Substitutions in a minibinder against a Bacillota cAMP-binding domain

The starting design is a 64-residue minibinder that lays two helices against a largely helical surface of its target, a Bacillota cAMP-binding domain of the kind found in CRP or in regulatory subunits of cAMP-dependent protein kinases. All structures and binding effects here come from computational prediction, not measurement.

Target sequence: MNFGKIVNNAPAHIRKSFTYRTYKKGSIILHPGEQNNYLYILTTGIAEVFRQTYAGTMLSVFIYQSYSCFGEIEIFNENVKTLSVIAKQNCEIIAIHKEKVYEWMKMDFNFNFYIVKQLASKLILSSDIVAKLSLLTVKDRVLLSIYNHYKMGDLHNLTKQVLSSEACAPIRSVNRSIAQFVNEGFIDYKDKNFYVKSVIELEKNVECISLSETY

Starting design: SIARDWLQIFKENAESYLKLLRIYTENIKDGEKKEKLRKFADNQEKSIKEIYDFLLEQIEKQEQ

This is the structural model for those sequences.
């Protein structure tokens, strides 16, 4: 079910409770460390979520596109405080108080199931990231990111910034890994684009990662 | 480490997911469906605890 359809099909008394908010590019949508009593639905724009690390730096956790929701984690767990949410573009947002969220969940299976699916997806994503960080080298993580984009057919859109984010590694480490792959001859990086020069060698290198992780 | 930051994110996501799953399950009116979903939720909770413990162990090995 498309989430836009779910929102548009909300019962009338739920829709009457919607608060509409707008945010200019660069403004703070949620301040960190506060109690949250609202579900937020991003209807237009892009928002980025940051968590302060144990080292005191800011970690980008999610980037939300149109018809995504956030704030749901805190609604169902009062011990969790807000993360910093920043508008990356001009944003339009529906804010819904948690009491109305519970009412909507009781009335609408599709909405309820969507929220469950979103939390499950975030759980899987965070699990995968911890596993990558605890089991793989930076070089392996960079290679897997390149390979996944190649397999999905969107390698031409992959930037070093996206690669750094997906591999959870600083740009300097990413650059060292790219240089190694270019030197080995199965990947090329020219004019800010990645190219696969040998599919066979790429797949052999990825297979070696999988073998090192298995039983 | 960044791995510990992500493990904390996983833990918080898991807590919220499990609480939501319990709420959803207890709202099911069909007793047979409800019981199946209770068992599913129990299995999810057990699996998540095992995953958390495993991931924490791997992080601790890297830090030694």
């Amino acid at each position: 079910m498309n989430f836009g359809k779910i929102v548009n099909n909300a019962p009338a008394h739920i829709r009457k409770s919607f608060t509409y908010r707008t945010y200019k590019k660069g403004s703070i949508i949620l301040h960190p460390g506060e109690q949250n009593n609202y579900l937020y639905i991003l209807t237009t724009g892009i928002a980025e979520v940051f968590r302060q690390t144990y080292a005191g730096t800011m970690l980008s956790v999610f980037i939300y596109q149109s018809y995504s929701c956030f704030g749901e984690i805190e609604i169902f767990n009062e011990n969790v405080k807000t993360l910093s949410v920043i508008a990356k573009q001009n944003c339009e947002i529906i804010a819904i108080h948690k009491e109305k969220v519970y009412e909507w969940m009781k009335m609408d299976f599709n909405f309820n199931f969507y929220i469950v699916k979103q939390l499950a997806s975030k759980l899987i994503l965070s699990s995968d990231i911890v596993a990558k960080l605890s089991l793989l080298t930076v070089k392996d993580r960079v290679l897997l990111s390149i390979y996944n984009h190649y397999k999905m057919g969107d390698l031409h859109n992959l930037t070093k910034q996206v690669l750094s984010s997906e591999a959870c590694a600083p740009i300097r480490s990413v650059n060292r890994s790219i240089a190694q792959f270019v030197n080995e001859g199965f990947i090329d990086y020219k004019d800010k684009n990645f190219y696969v020069k040998s599919v066979i060698e790429l797949e052999k290198n990825v297979e070696c990662i999988s073998l090192s992780e298995t039983y | 480490s960044i791995a510990r930051d992500w493990l904390q994110i996983f833990k918080e996501n898991a807590e919220s997911y499990l609480k939501l799953l319990r709420i959803y399950t207890e709202n099911i009116k069909d007793g047979e469906k409800k019981e199946k979903l209770r068992k599913f939720a129990d299995n999810q909770e057990k699996s998540i605890k095992e995953i958390y413990d495993f991931l924490l162990e791997q992080i601790e090995k890297q830090e030694q």

Binder helix 1 supplies most of the interface. Its W6, F10, N13 and Y17 follow the target helix running through L119 to L133, its E12 forms a salt bridge with target R51, and its L20 and I23 lie against target F76. Helix 2 meets the target mainly around V130 to L135. Each mutant is built on and compared with the working design, the best so far, and substitutions always refer to the binder.

Introduce L20G and I23F, and what you get is a large improvement in predicted binding. Glycine gives up most of leucine's packing against target F76, M105, I115, V116 and L119. F23, however, reaches beyond F76 to target Y102, M105 and K106, and binder Y24 gains target F113 and V116. The broader aromatic contact plausibly outweighs the lost leucine, though the two effects cannot be separated. Both substitutions enter the working design.

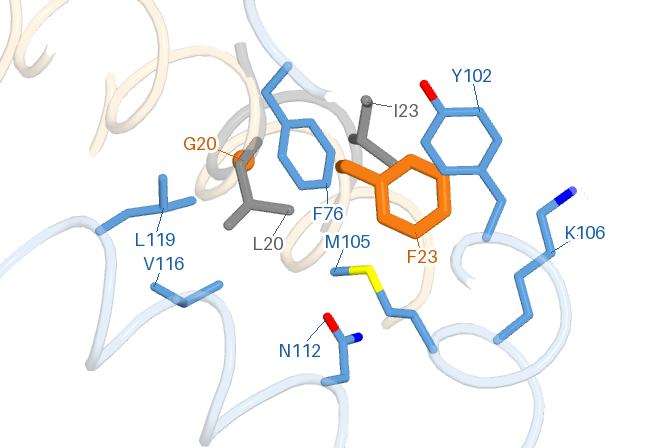
L20G and I23F near target F76, Y102, M105 and V116, with old side chains gray, new ones orange and target residues blue. Throughout, dashed lines are the polar contacts of just the one model drawn; some don't hold up in repeat predictions, and the text doesn't count them.

If you make Y24F and I48L, predicted binding stays about level. F24 keeps tyrosine's target partners, F109, N112, F113 and V116, and L48 on helix 2 still meets target L123. The hydroxyl at 24 appears dispensable. Neither substitution is kept.

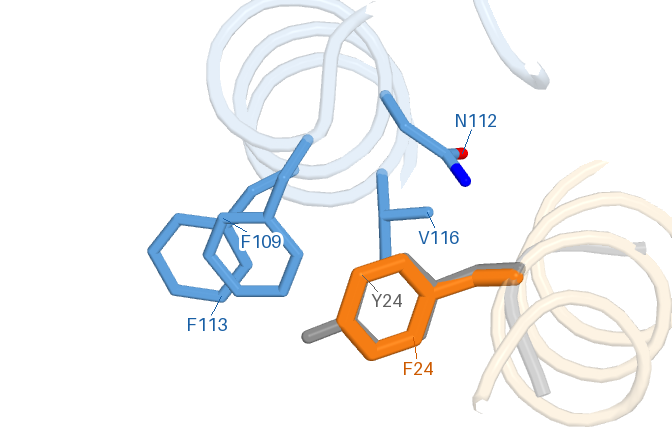
Y24F beside target F109, N112, F113 and V116.

Our model estimates that L55F boosts binding. On helix 2, the ring retains target V130 and A131 and adds S127, while binder I59 gains target S134. Covering more of the target helix seems to repay the contacts lost by binder L7 and I48. L55F joins the working design.

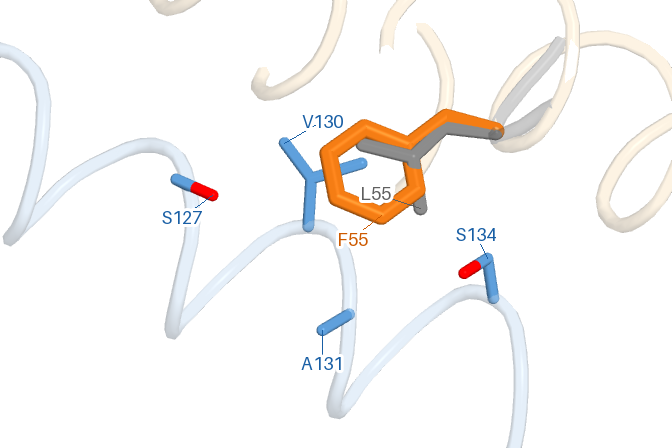
L55F beside target S127, V130, A131 and S134.

Introduce Y17S and Y24M, and the result is a steep decline in predicted binding. The small serine keeps target L119 and L123 but loses A120, while M24 has the same neighbours as before. Removing aromatic bulk from these mostly nonpolar patches is a likely cause, although either position could be responsible. The working design is unchanged.

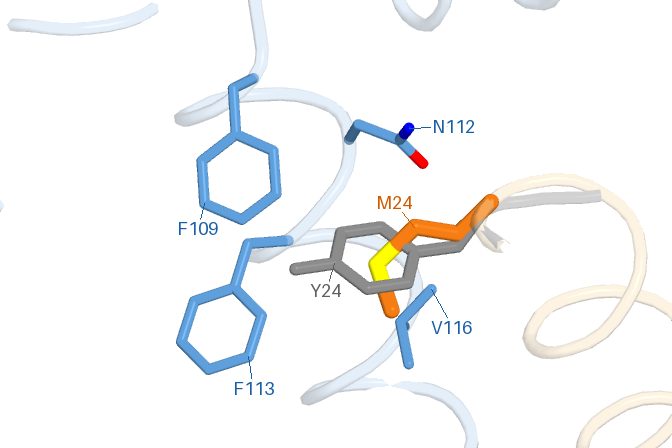
Y24M among target F109, N112, F113 and V116.

If you make F10M and N13Y in helix 1, modelled binding holds roughly steady. M10 trades target L123 for V130. Y13 loses asparagine's hydrogen bonds to target S126 and the K122 backbone but reaches F62, so new packing may offset lost polar bonds. The pair is not carried forward.

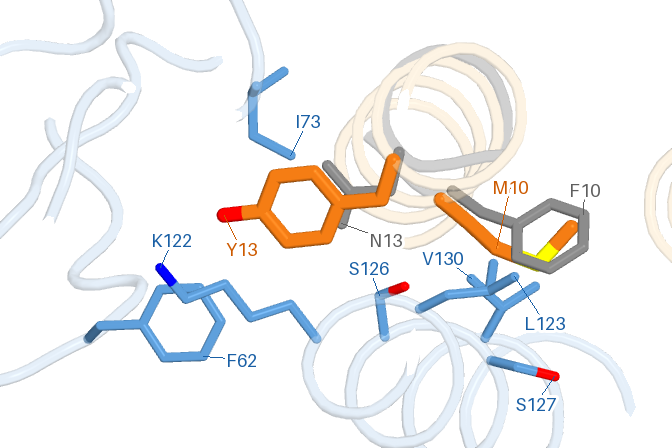
N13Y and F10M near target F62, K122, L123, S126 and V130.

Our model estimates that Y24V with Q62W greatly diminishes binding. Valine still touches target N112 and V116 but no longer reaches F109 or F113. Near the binder's C-terminus, W62 keeps a hydrogen bond to the target backbone at S134 and loses the one at L133. Lost aromatic packing at 24 is a reasonable suspect, but it is not tested alone. Both are dropped.

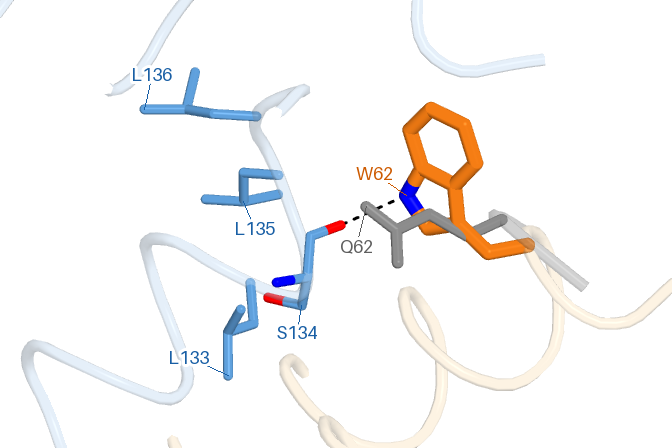
Q62W beside target L133, S134 and L135.

Introduce W6R and Q58K, and predicted binding declines. Tryptophan spans target L59, V61, S126, I129 and L133, whereas arginine holds only I129 and L133, and binder I2 also loses its packing. K58 preserves glutamine's contacts with target S134 and L135. This suggests that a charged side chain poorly suits the hydrophobic site around position 6. Neither is kept.

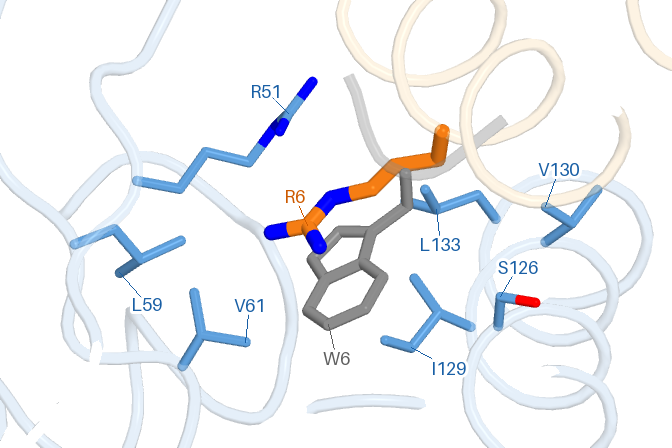
W6R among target L59, V61, I129 and L133.

If you make F55W and Q62V, computed binding goes down. The larger ring loses target S127, V62 makes no lasting contact, and binder Q58 and I59 lose their packing around target S134. Tryptophan may be too bulky for helix 2 to seat well, though valine could contribute. The working design stands.

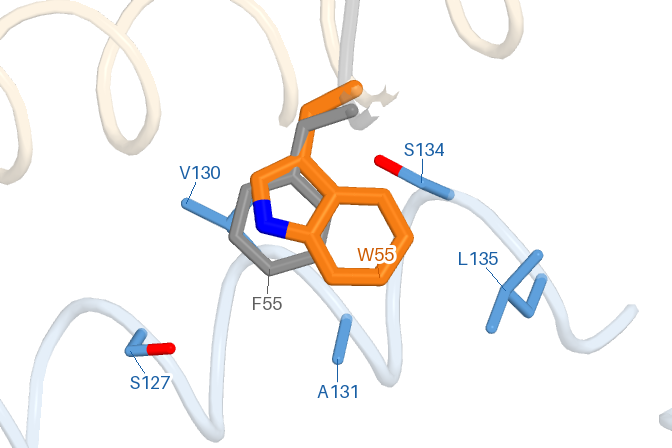
F55W beside target S127, V130 and A131.

Our model estimates that N13T with Q62E weakens binding. T13 loses target I73 and the hydrogen bonds to K122 and S126, while E62 gives up its bonds to the target backbone and only grazes S134. Y13 lacked asparagine's bonds too, so threonine's problem may be that it offers no extra packing in return. Both are left out.

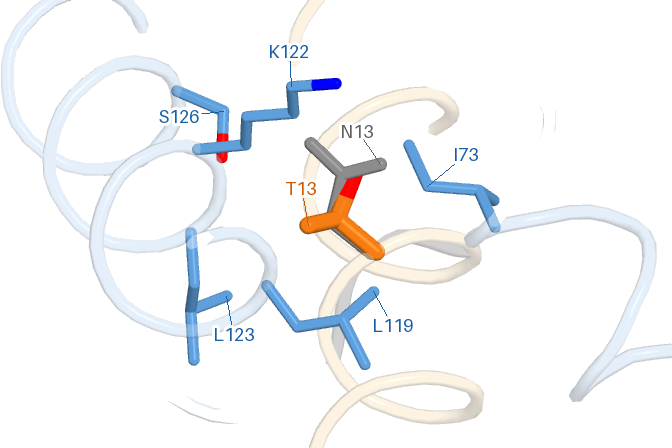
N13T near target I73, K122, L123 and S126.

Introduce S16A and I51R, and you get an improvement in predicted binding. A16 exchanges a hydrogen bond to the target I73 backbone for packing against F76, while still touching I73. On helix 2, I51 had no stable contact, and the longer arginine brushes target S127, T214 and Y215. A better nonpolar match at 16, added reach at 51, or both could explain the gain. Both enter the working design.

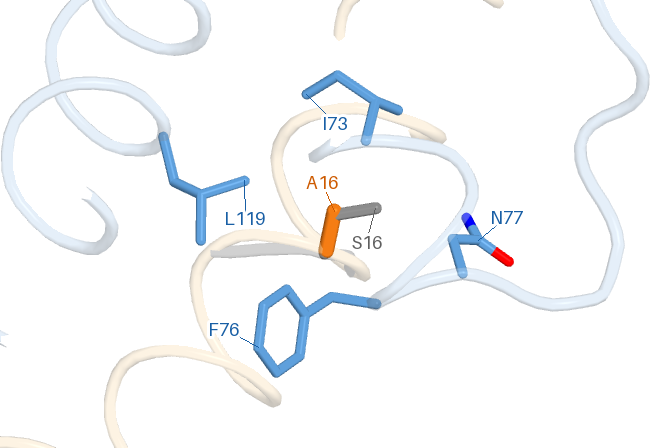
S16A beside target I73, F76 and N77.

If you make D5E and Q62K, expected binding stays put. E5 gains a salt bridge to target R51 but stops packing against Y54. K62 bonds to the target backbone at L133 and L136, yet brings its positive charge close to R141. Gains and costs may cancel at each site, and neither substitution is adopted.

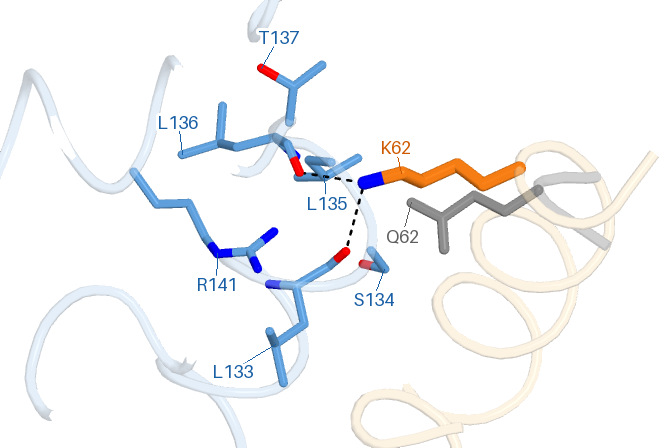
Q62K near target L133, S134, L136 and R141.

Our model estimates that N27Q with I59N leaves binding much the same. Packing against target K106 gives way to light contact between Q27 and both K106 and N112. N59 forms a hydrogen bond to target S134, which isoleucine only skimmed. These look like minor exchanges at the interface rim, and the working design stays as it is.

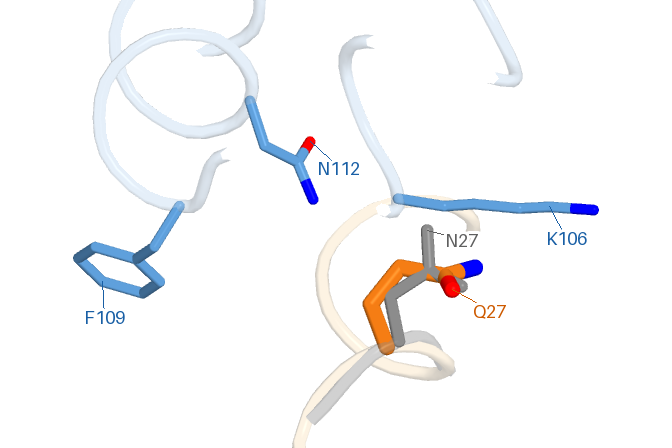
N27Q near target K106, F109 and N112.

Introduce D5T and K19I, and there is no real shift in predicted binding. T5 loses target Y54, including a backbone hydrogen bond, and rests against R51, T53 and L59. I19 meets target F76, as lysine did, presumably through its hydrocarbon stem. Neither is retained.

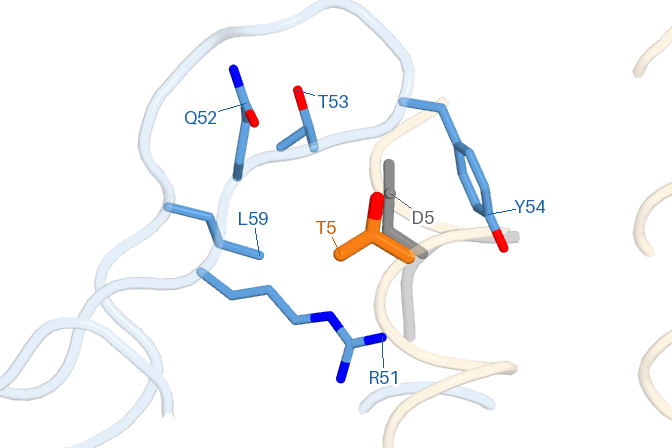
D5T near target R51, T53, Y54 and L59.

If you make E15M and I28V, modelled binding hardly moves. M15 loses the hydrogen bond to target N77, and the shorter V28 in the binder's loop no longer reaches target F109. Neither contact appears essential, and the working design is unchanged.

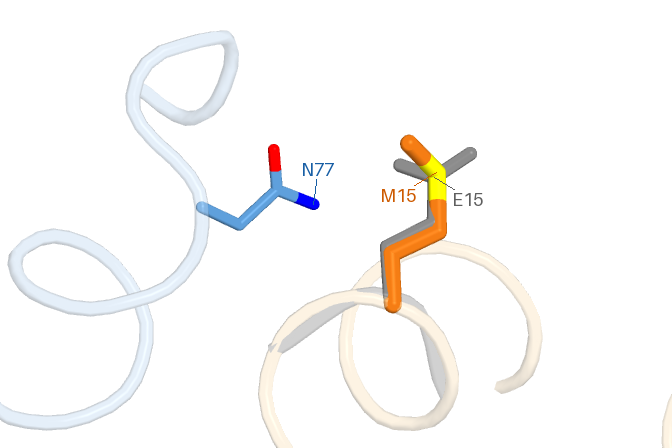
E15M beside target N77.

Our model estimates that L21I with Q62S makes little difference to binding. Either residue at 21 only grazes target V116, while S62 loses glutamine's packing and its hydrogen bonds to target L133 and S134. That tolerance suggests the earlier declines involving position 62 owed more to the accompanying substitutions. This pair is not kept.

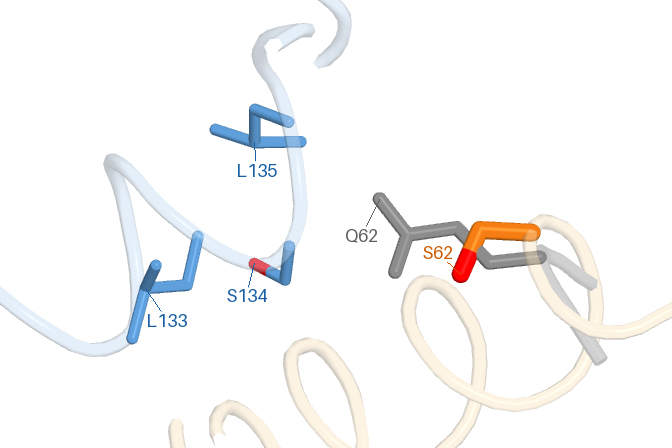
Q62S near target L133, S134 and L135.

Introduce N27L, and what you get is about the same predicted binding. Leucine lies against target K106 just as asparagine does, so its added hydrophobicity apparently finds nothing new to cover. N27 stays.

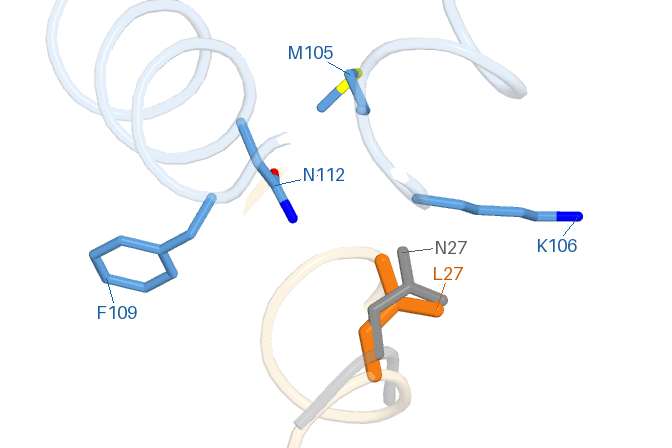
N27L near target M105, K106 and F109.

If you make D5E alone, computed binding stays level. The longer acid again reaches target R51 and keeps the bond to the Y54 backbone, but both it and binder R4 stop packing against Y54, which may offset the salt bridge. D5 stays.

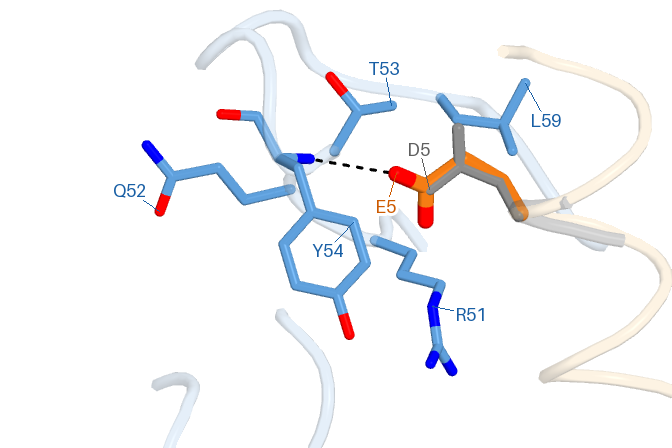
D5E beside target R51, T53 and Y54.

Our model estimates that F10Q leaves binding essentially unchanged. Glutamine keeps target L123, S126 and S127, adds V130 and hydrogen-bonds to S127. The serines probably let this patch accept an amide as readily as a ring. F10 is retained.

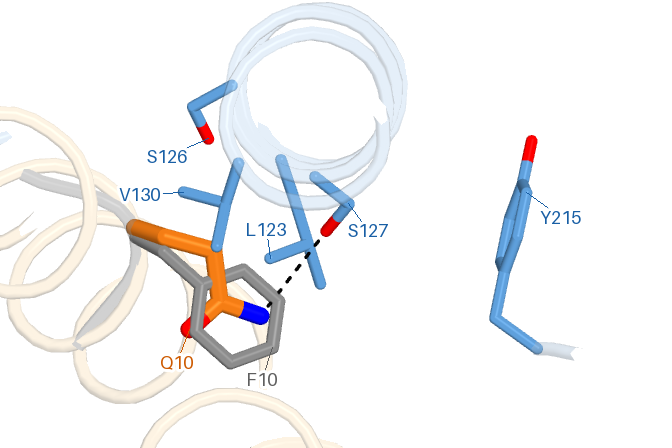
F10Q beside target L123, S126, S127 and V130.

The best design overall carries S16A, L20G, I23F, I51R and L55F, and is predicted to bind far better than the start.

Final design: SIARDWLQIFKENAEAYLKGLRFYTENIKDGEKKEKLRKFADNQEKSIKERYDFFLEQIEKQEQ

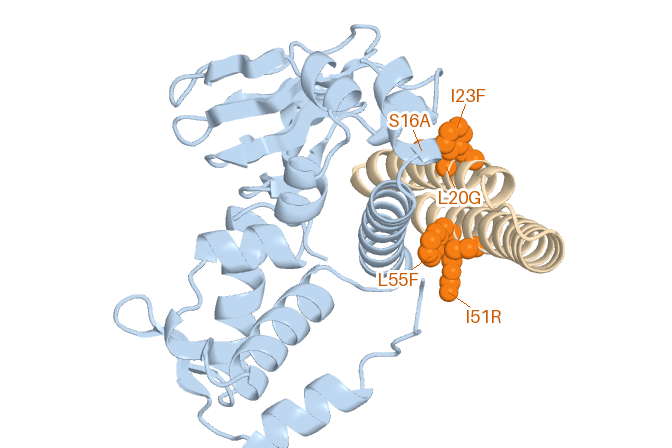
The final complex, with the target pale blue, the binder pale orange and side chains that differ from the start as orange spheres.

Against this target, the predictions favor aromatic side chains on the nonpolar patches: binder W6 against target L59, V61 and I129, binder Y17 against target L119 to L123, binder F23 between target F76 and Y102, and tyrosine or phenylalanine at binder 24 against target F109 and F113. On helix 2 they favor phenylalanine at 55, the only gain traced to a single substitution. G20 is favored together with F23, and A16 together with R51.

Binder position 13 seems to need either asparagine's hydrogen bonds or a large ring's packing, while 5, 10, 27 and 62 accept varied chemistry. Judging from paired substitutions, the changes to avoid are arginine at 6, threonine at 13, loss of the rings at 17 and 24, and tryptophan at 55.